User: The target is an AsnC family transcriptional regulator from Alphaproteobacteria. What site does the starting design, an 84-residue minibinder, occupy?

Target: MAERVGSSAASCWRRVRALEAGGVLGRTVRLVDRNQVGCPVDVICQVRLKSHEEQLGAAFERFVRHQPNILDCYSMSGDWDYLLRVVAADIADYEQFLMRVLLRHEAVATASSHFALSCVKSDTALPV

Starting binder: NEAEQLEQFMYEARAVLKAVLKRAKRKGDDEAVEELEELLEKAENLIEAFEAGRDNMPEEEVEEFREELVEIFDRVFEIARENR

Modelled complex:
């Protein structure tokens, strides 16, 4: 029992390090259950910018890249300019981000929030 | 402005509440349905009061509405997670 637990864990960790050193693995990320790490609120947020001027878009995209709570950002066709996936610890945390950070950004005209009630499927691998 | 942004957030929160209530009814969770119907009534009353006073509402009053809305919505979302 002790051999299985200790030996298996150490062996697995050495294998991961070898793959990283060989360049087989790119940047390492950990997949976590968002409820287990205190980010149970998941919001799909659509953003409209004040205008389509290139410098406003560039400023907004730079802002997004520095926000650790924004996990995804897509430039959109249609009436909205961007779609964001935003995570938060609770509703109060999200509301503070929305009202005090996102809507206060110089480029942002308005935003629309759609709260995820559950995550039915989320994959990182592309289908072949 | 901030009042318009809060009003939009209130409508979005009400839409979530109605969706969670509909799901609880479909699953026959009577305890959740009863609590969600009470929360919906609170939310509707809050929105109605906000709309009635919106044009002349001082900033501190807007903050009170925001805090109450967040408390209601936080409980709704908690029920949604526990219920499935």
């Amino acid at each position: 029992m002790a051999e299985r637990v200790g030996s298996s864990a150490a062996s697995c960790w050495r294998r991961v390090r070898a793959l990283e050193a060989g360049g087989v693995l790119g940047r390492t990320v950990r997949l976590v259950d968002r409820n287990q790490v205190g980010c149970p609120v998941d919001v799909i947020c659509q953003v409209r910018l004040k205008s389509h001027e290139e410098q406003l878009g560039a400023a907004f995209e730079r802002f997004v890249r520095h926000q650790p709570n924004i996990l995804d950002c897509y430039s959109m066709s249609g009436d909205w300019d961007y779609l964001l996936r935003v995570v938060a610890a609770d509703i109060a945390d999200y509301e503070q981000f929305l009202m005090r950070v996102l809507l206060r950004h110089e480029a942002v005209a308005t935003a629309s929030s759609h709260f995820a009630l559950s995550c039915v499927k989320s994959d990182t691998a592309l289908p072949v | 402005n901030e009042a318009e942004q809060l009003e939009q957030f209130m409508y979005e929160a009400r839409a979530v509440l109605k969706a969670v209530l509909k799901r609880a009814k479909r699953k026959g969770d009577d305890e959740a349905v009863e609590e969600l119907e009470e929360l919906l009534e609170k939310a509707e009353n809050l929105i109605e009061a906000f709309e009635a006073g919106r044009d002349n509402m001082p900033e501190e009053e807007v903050e009170e509405f925001r805090e109450e809305l967040v408390e209601i919505f936080d409980r709704v979302f908690e029920i949604a997670r526990e219920n499935r």

Model: Binder helices 1 and 3 cover a largely hydrophobic patch, formed mainly by the target's helix around Ile91 to Arg104 and its strand around Ala111 to Phe115. All structures and binding effects here are inferred by computation, not observed.

User: The first step changes the binder's Gln8 to Tyr, Glu12 to Gln, Asp74 to His and Arg81 to Gln. What happens?

Model: Predicted binding is greatly reduced. Originally, Gln8 and Glu12 hydrogen-bond to the target's strand, while Asp74 and Arg81 rest against its Ile91 and Pro40. The variant cannot be placed reliably, so no single substitution can be blamed. The start remains the running best.

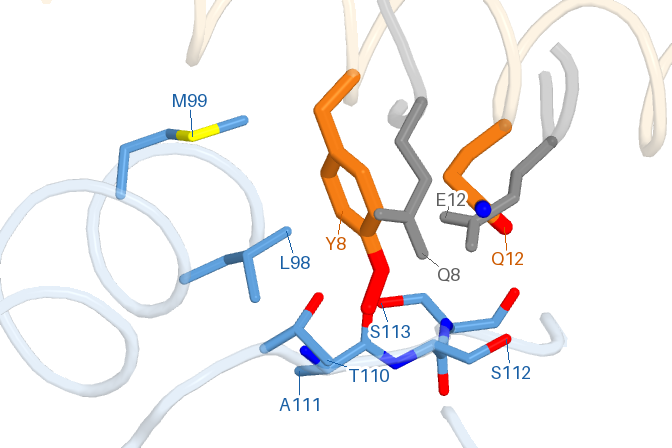
Gln8 to Tyr and Glu12 to Gln near target Ala111, Ser112 and Ser113, with old side chains gray, new ones orange and target residues blue. Only one of the repeated predictions is pictured each time, with dashes for its possible hydrogen bonds; the text counts only contacts that most of the models share.

User: What about Phe9 to Trp, in helix 1?

Model: Predicted binding is essentially unchanged. Phe9 sits among the target's Tyr94, Glu95, Leu98, Met99 and Phe115. Trp trades Met99 for Ile91, and the binder's Glu12 rearranges its strand contacts. The pocket apparently accepts a larger aromatic ring without rewarding it, and Phe stays.

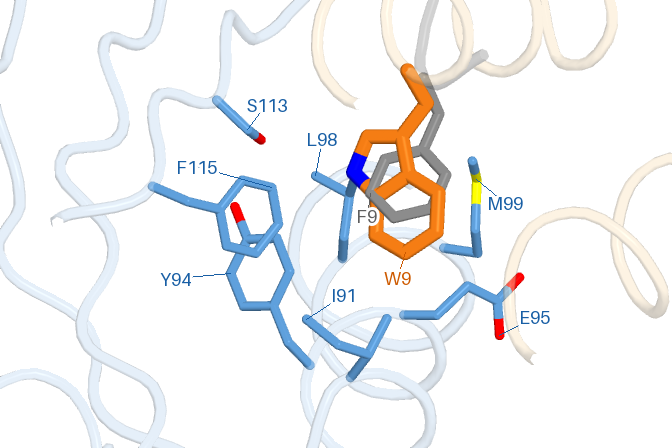
Phe9 to Trp among target Ile91, Tyr94, Leu98, Met99 and Phe115.

User: And Phe73 to Ala, in helix 3?

Model: The two are comparable by the score, and Phe stays. Ala keeps contact with the target's Ile91 but loses Phe115, so the ring seems dispensable. The binder's Asp74 also comes close to the target's Asp90, another negative charge.

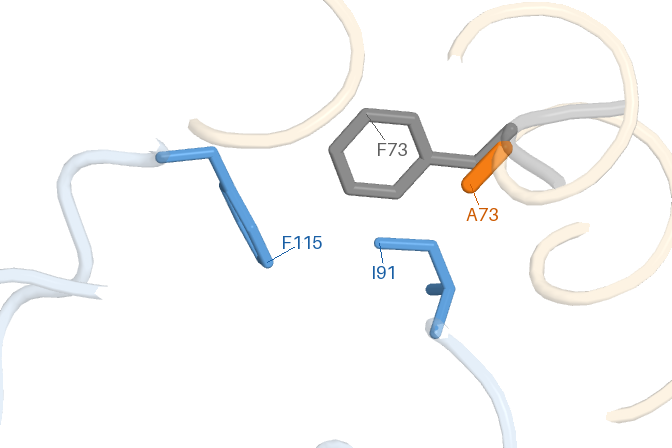
Phe73 to Ala beside target Ile91 and Phe115.

User: How does Glu12 to Ala fare?

Model: It gives a poorer predicted binder and is dropped. Glu12 hydrogen-bonds to the target's Ser112 and the backbone of Ser113; with Ala, no dependable binding arrangement emerges. A methyl group cannot make those bonds, suggesting that they help position helix 1.

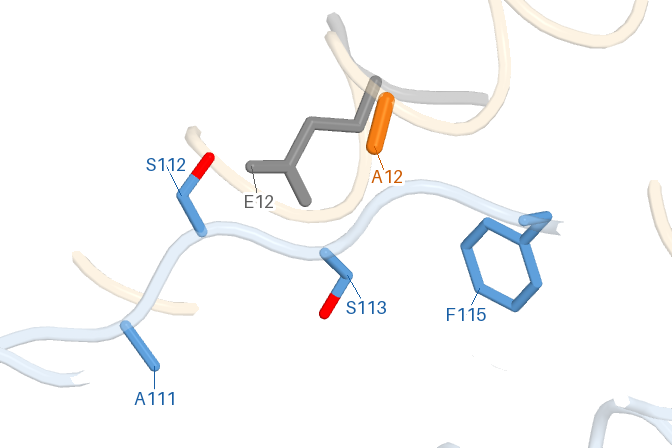
Glu12 to Ala beside target Ser112 and Ser113.

User: What does Lys25 to Gln do?

Model: Predicted binding stays level. Neither side chain at this helix 1 position steadily contacts the target. The binder's Arg81 loses its packing against target Pro40 at no evident cost. Lys remains.

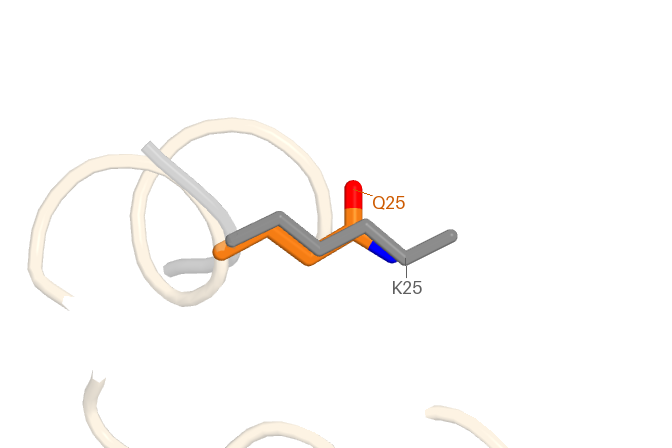
Lys25 to Gln, with no target residue near enough to draw.

User: And Arg66 to Lys, in helix 3?

Model: This is an equivalent predicted binder, so Arg stays. Both residues form a salt bridge with the target's Glu95 while lying near its positive Arg100. Keeping the charge plausibly preserves both attraction and repulsion.

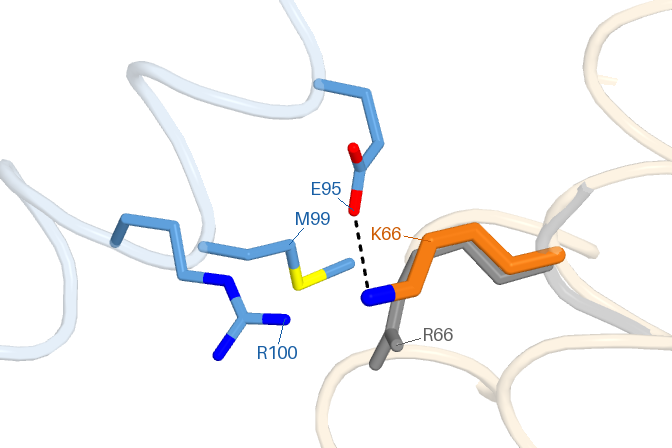
Arg66 to Lys near target Glu95 and Arg100.

User: What comes of Asp74 to Thr, in the same helix?

Model: Predicted binding is greatly improved, making this the running best. Asp lies against the target's Ile91, whereas Thr only grazes it, so extra packing there is an unlikely cause. Removing a negative charge near the target's Asp90 and hydrophobic Ile91 may be what helps. The binder's Arg81 also gains a hydrogen bond to target Asn35.

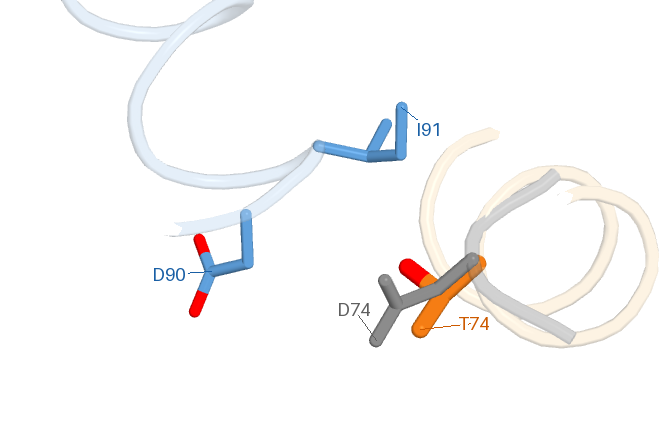
Asp74 to Thr beside target Asp90 and Ile91.

User: With Thr74 in place, what about Gln5 to His?

Model: The variant is expected to be a stronger binder, and His5 is carried forward. Both residues lean from helix 1 onto the target's Met99 and Leu103, and the binder's Glu12 loses its hydrogen bond to target Ser112. A flat ring may suit that nonpolar surface, but the contacts do not explain the gain.

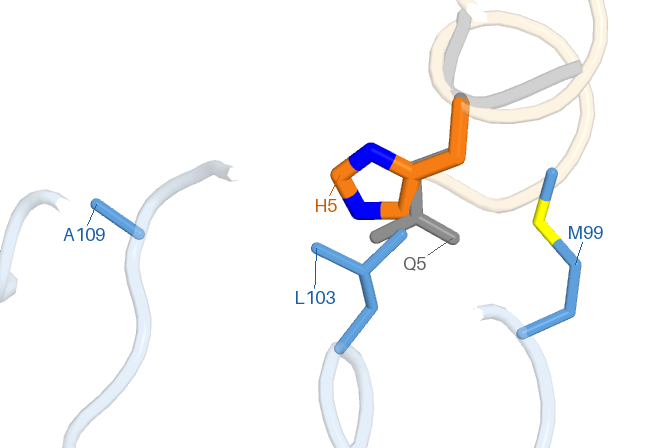
Gln5 to His near target Met99 and Leu103.

User: How about Glu12 to Asp?

Model: Predicted binding is about the same, and Glu stays. The shorter acid still lies against the target's Ser112 and Ser113 and bonds to the latter's backbone. Either length apparently delivers the carboxylate to the strand.

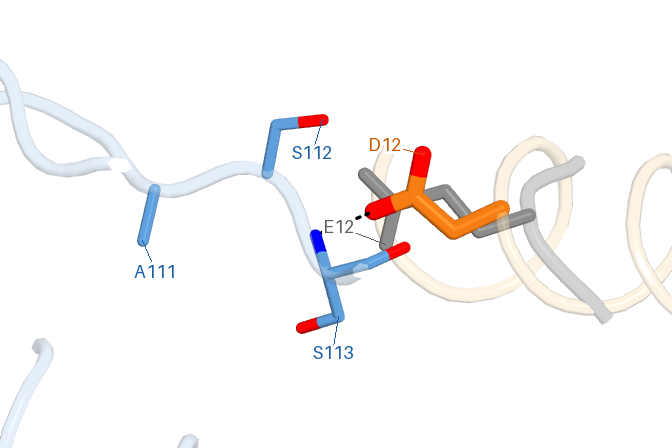
Glu12 to Asp beside target Ala111, Ser112 and Ser113.

User: And Phe77 to Leu, in helix 3?

Model: It is inferior by the score and is set aside. Phe reaches the target's Val41 and Ile91, while Leu reaches only Ile91. Losing hydrophobic contact with nothing in exchange probably accounts for the drop.

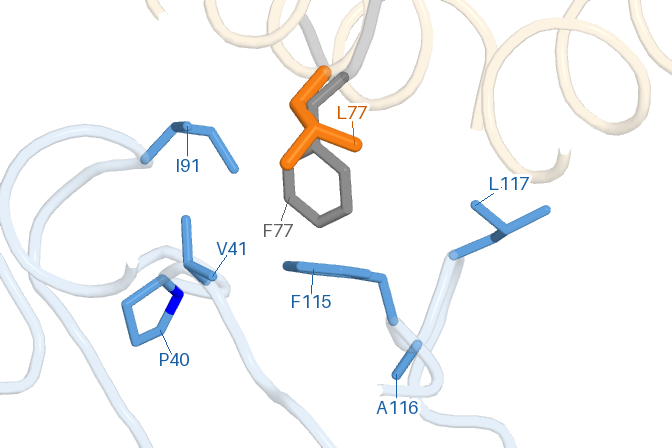
Phe77 to Leu near target Val41, Ile91 and Phe115.

User: The next step combines Phe9 to Tyr, Arg66 to Gln, Phe77 to Glu and Arg81 to Met. What results?

Model: This is a far poorer predicted binder, and nothing is kept. In the running best, Phe9 and Phe77 cover hydrophobic surface, Arg66 pairs with target Glu95, and Arg81 bonds to target Asn35 and Pro40. Burying a hydroxyl or charge could be costly, as could losing those polar links, but without a trustworthy modelled complex the cause stays open.

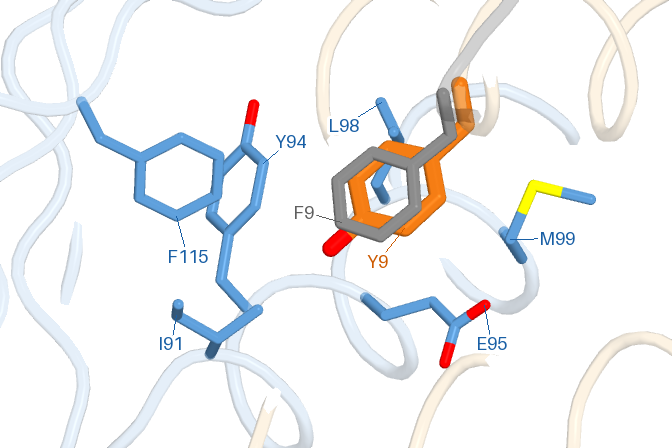
Phe9 to Tyr among target Tyr94, Leu98, Met99 and Phe115.

User: What does Ala80 to Asn do, late in helix 3?

Model: It leaves predicted binding effectively unchanged. Ala just brushes the target's Leu117, while Asn hydrogen-bonds to that loop residue's backbone. The bond may only repay the cost of taking the amide out of water. Ala stays.

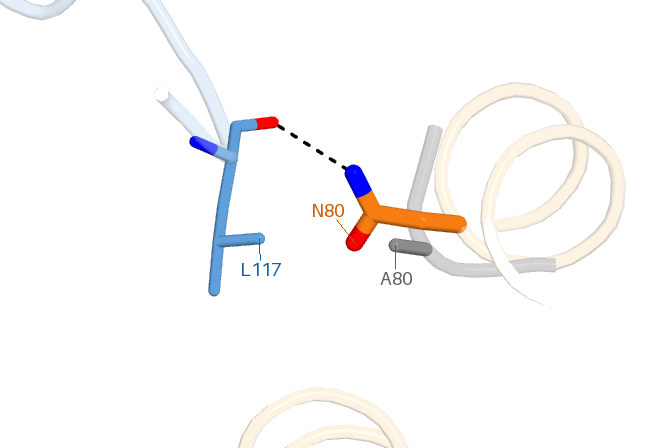
Ala80 to Asn beside target Leu117.

User: And Leu6 to Ala, in helix 1?

Model: The designs are similar by the score, so Leu remains. Either residue only skims the target's Met99, which suggests little is at stake. The binder's Glu12 regains its bond to target Ser112, and Arg66 shifts its packing from target Glu95 to Met99.

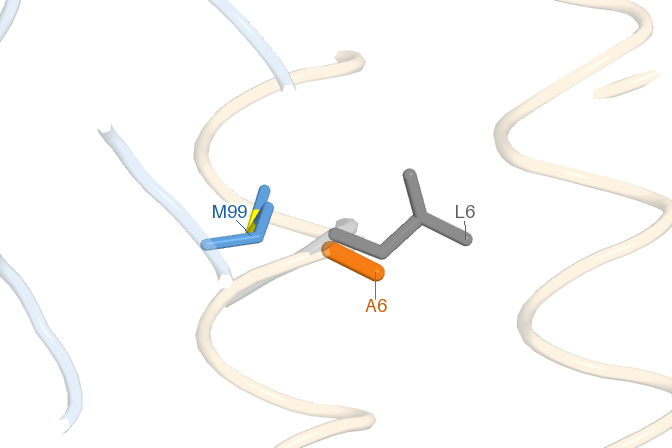
Leu6 to Ala beside target Met99.

User: What happens with Glu12 to Asp, Phe73 to Leu, Phe77 to Leu and Ala80 to Asn together?

Model: Predicted binding is improved, and all four enter the running best. Asp12 keeps the strand contacts and adds a hydrogen bond to target Ser112. Leu73 retains the target's Ile91 and Phe115, Leu77 exchanges target Val41 for Phe115, and Asn80 both bonds to and rests against target Leu117. The binder's Arg81 stops packing against target Pro40.

Singly, Asp12 and Asn80 are neutral and Leu77 is unfavorable, while Leu73 is never tested alone. The neighboring leucines may fit better as a pair, but no one substitution can take the credit.

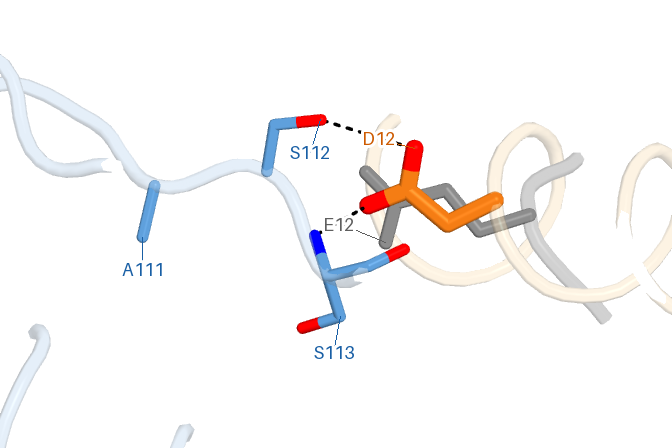
Glu12 to Asp near target Ser112 and Ser113.

User: What about Glu2 to Arg, Leu6 to Arg, Arg66 to Trp and Thr74 to Ala?

Model: That design is expected to be a weaker binder and is dropped. Position 2 loses its salt bridge to target Arg104, and position 6 loosens its contact with target Met99. Trp66 touches Met99 and hydrogen-bonds to target Glu95, but forfeits the salt bridge. Ala74 settles against target Ile91, and the binder's Gln8 against target Ser112. The lost charge pairs may outweigh the added packing, though the effects cannot be separated.

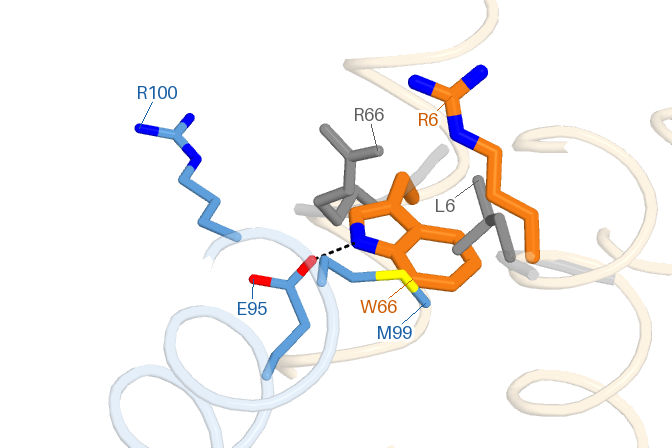
Arg66 to Trp and Leu6 to Arg near target Glu95, Met99 and Arg100.

User: How does Ile79 to Val fare?

Model: Predicted binding hardly moves, probably because neither residue at this helix 3 position keeps contact with the target. Ile stays.

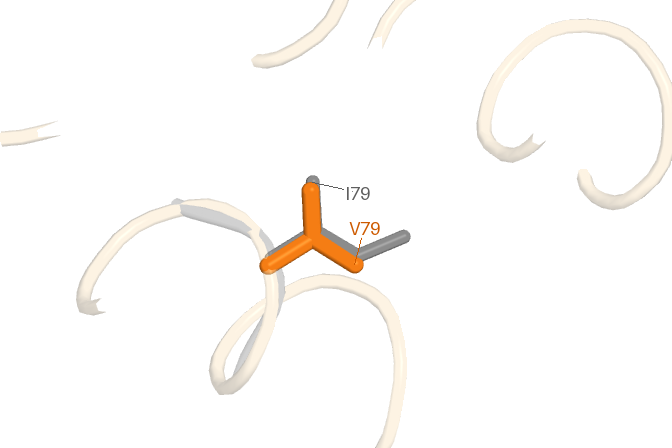
Ile79 to Val, with no target residue within drawing range.

User: And Arg84 to Gln, at the binder's tail?

Model: It is a comparable predicted binder and is not adopted. Arg has no lasting target contact, whereas Gln hydrogen-bonds to the backbone of target Leu117. A bond from a potentially mobile chain end may be worth little.

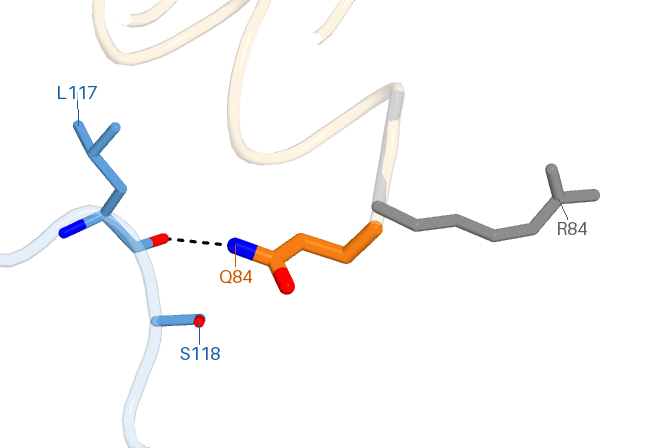
Arg84 to Gln near target Leu117 and Ser118.

User: Which design is best overall?

Model: The one carrying Gln5 to His, Glu12 to Asp, Phe73 to Leu, Asp74 to Thr, Phe77 to Leu and Ala80 to Asn. It is far superior to the start by the score, with a confidently predicted interface.

Final binder: NEAEHLEQFMYDARAVLKAVLKRAKRKGDDEAVEELEELLEKAENLIEAFEAGRDNMPEEEVEEFREELVEILTRVLEINRENR

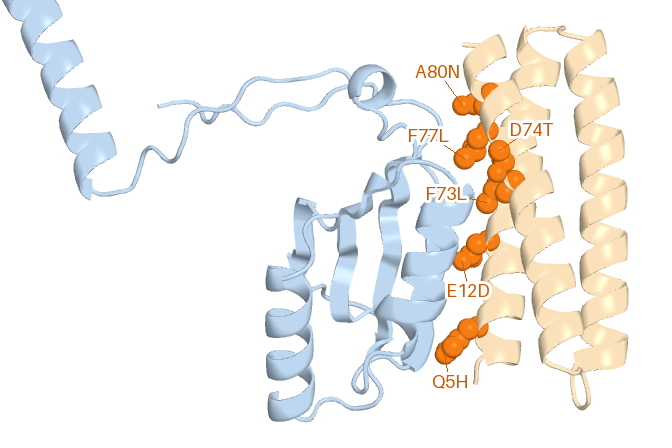
The final complex, with the target pale blue, the binder pale orange and side chains that differ from the start as orange spheres.

User: What does this target want from a binder?

Model: The predictions favor a hydrophobic center. An aromatic residue at binder position 9 fills the pocket by target Tyr94, Leu98 and Phe115. Nonpolar residues at 16, 20, 70, 73 and 77 cover the target's Ile91, Phe115 and Leu117, while His5 and Leu6 cover its Leu103 and Met99.

Around that center, they favor Asp or Glu at binder position 12 to hydrogen-bond with the strand, and neutral Thr over Asp at 74. The binder's Glu2, Glu63 and Arg66 complement the target's Arg104, Arg100 and Glu95, respectively. Leucines at 73 and 77 are supported only in combination with Asp12 and Asn80.

They argue against stripping the polar group from position 12, placing an acid near target Asp90, or shrinking Phe77 on its own. Less certainly, since the evidence comes from combined substitutions, they disfavor putting charge into the hydrophobic center or giving up the surrounding salt bridges.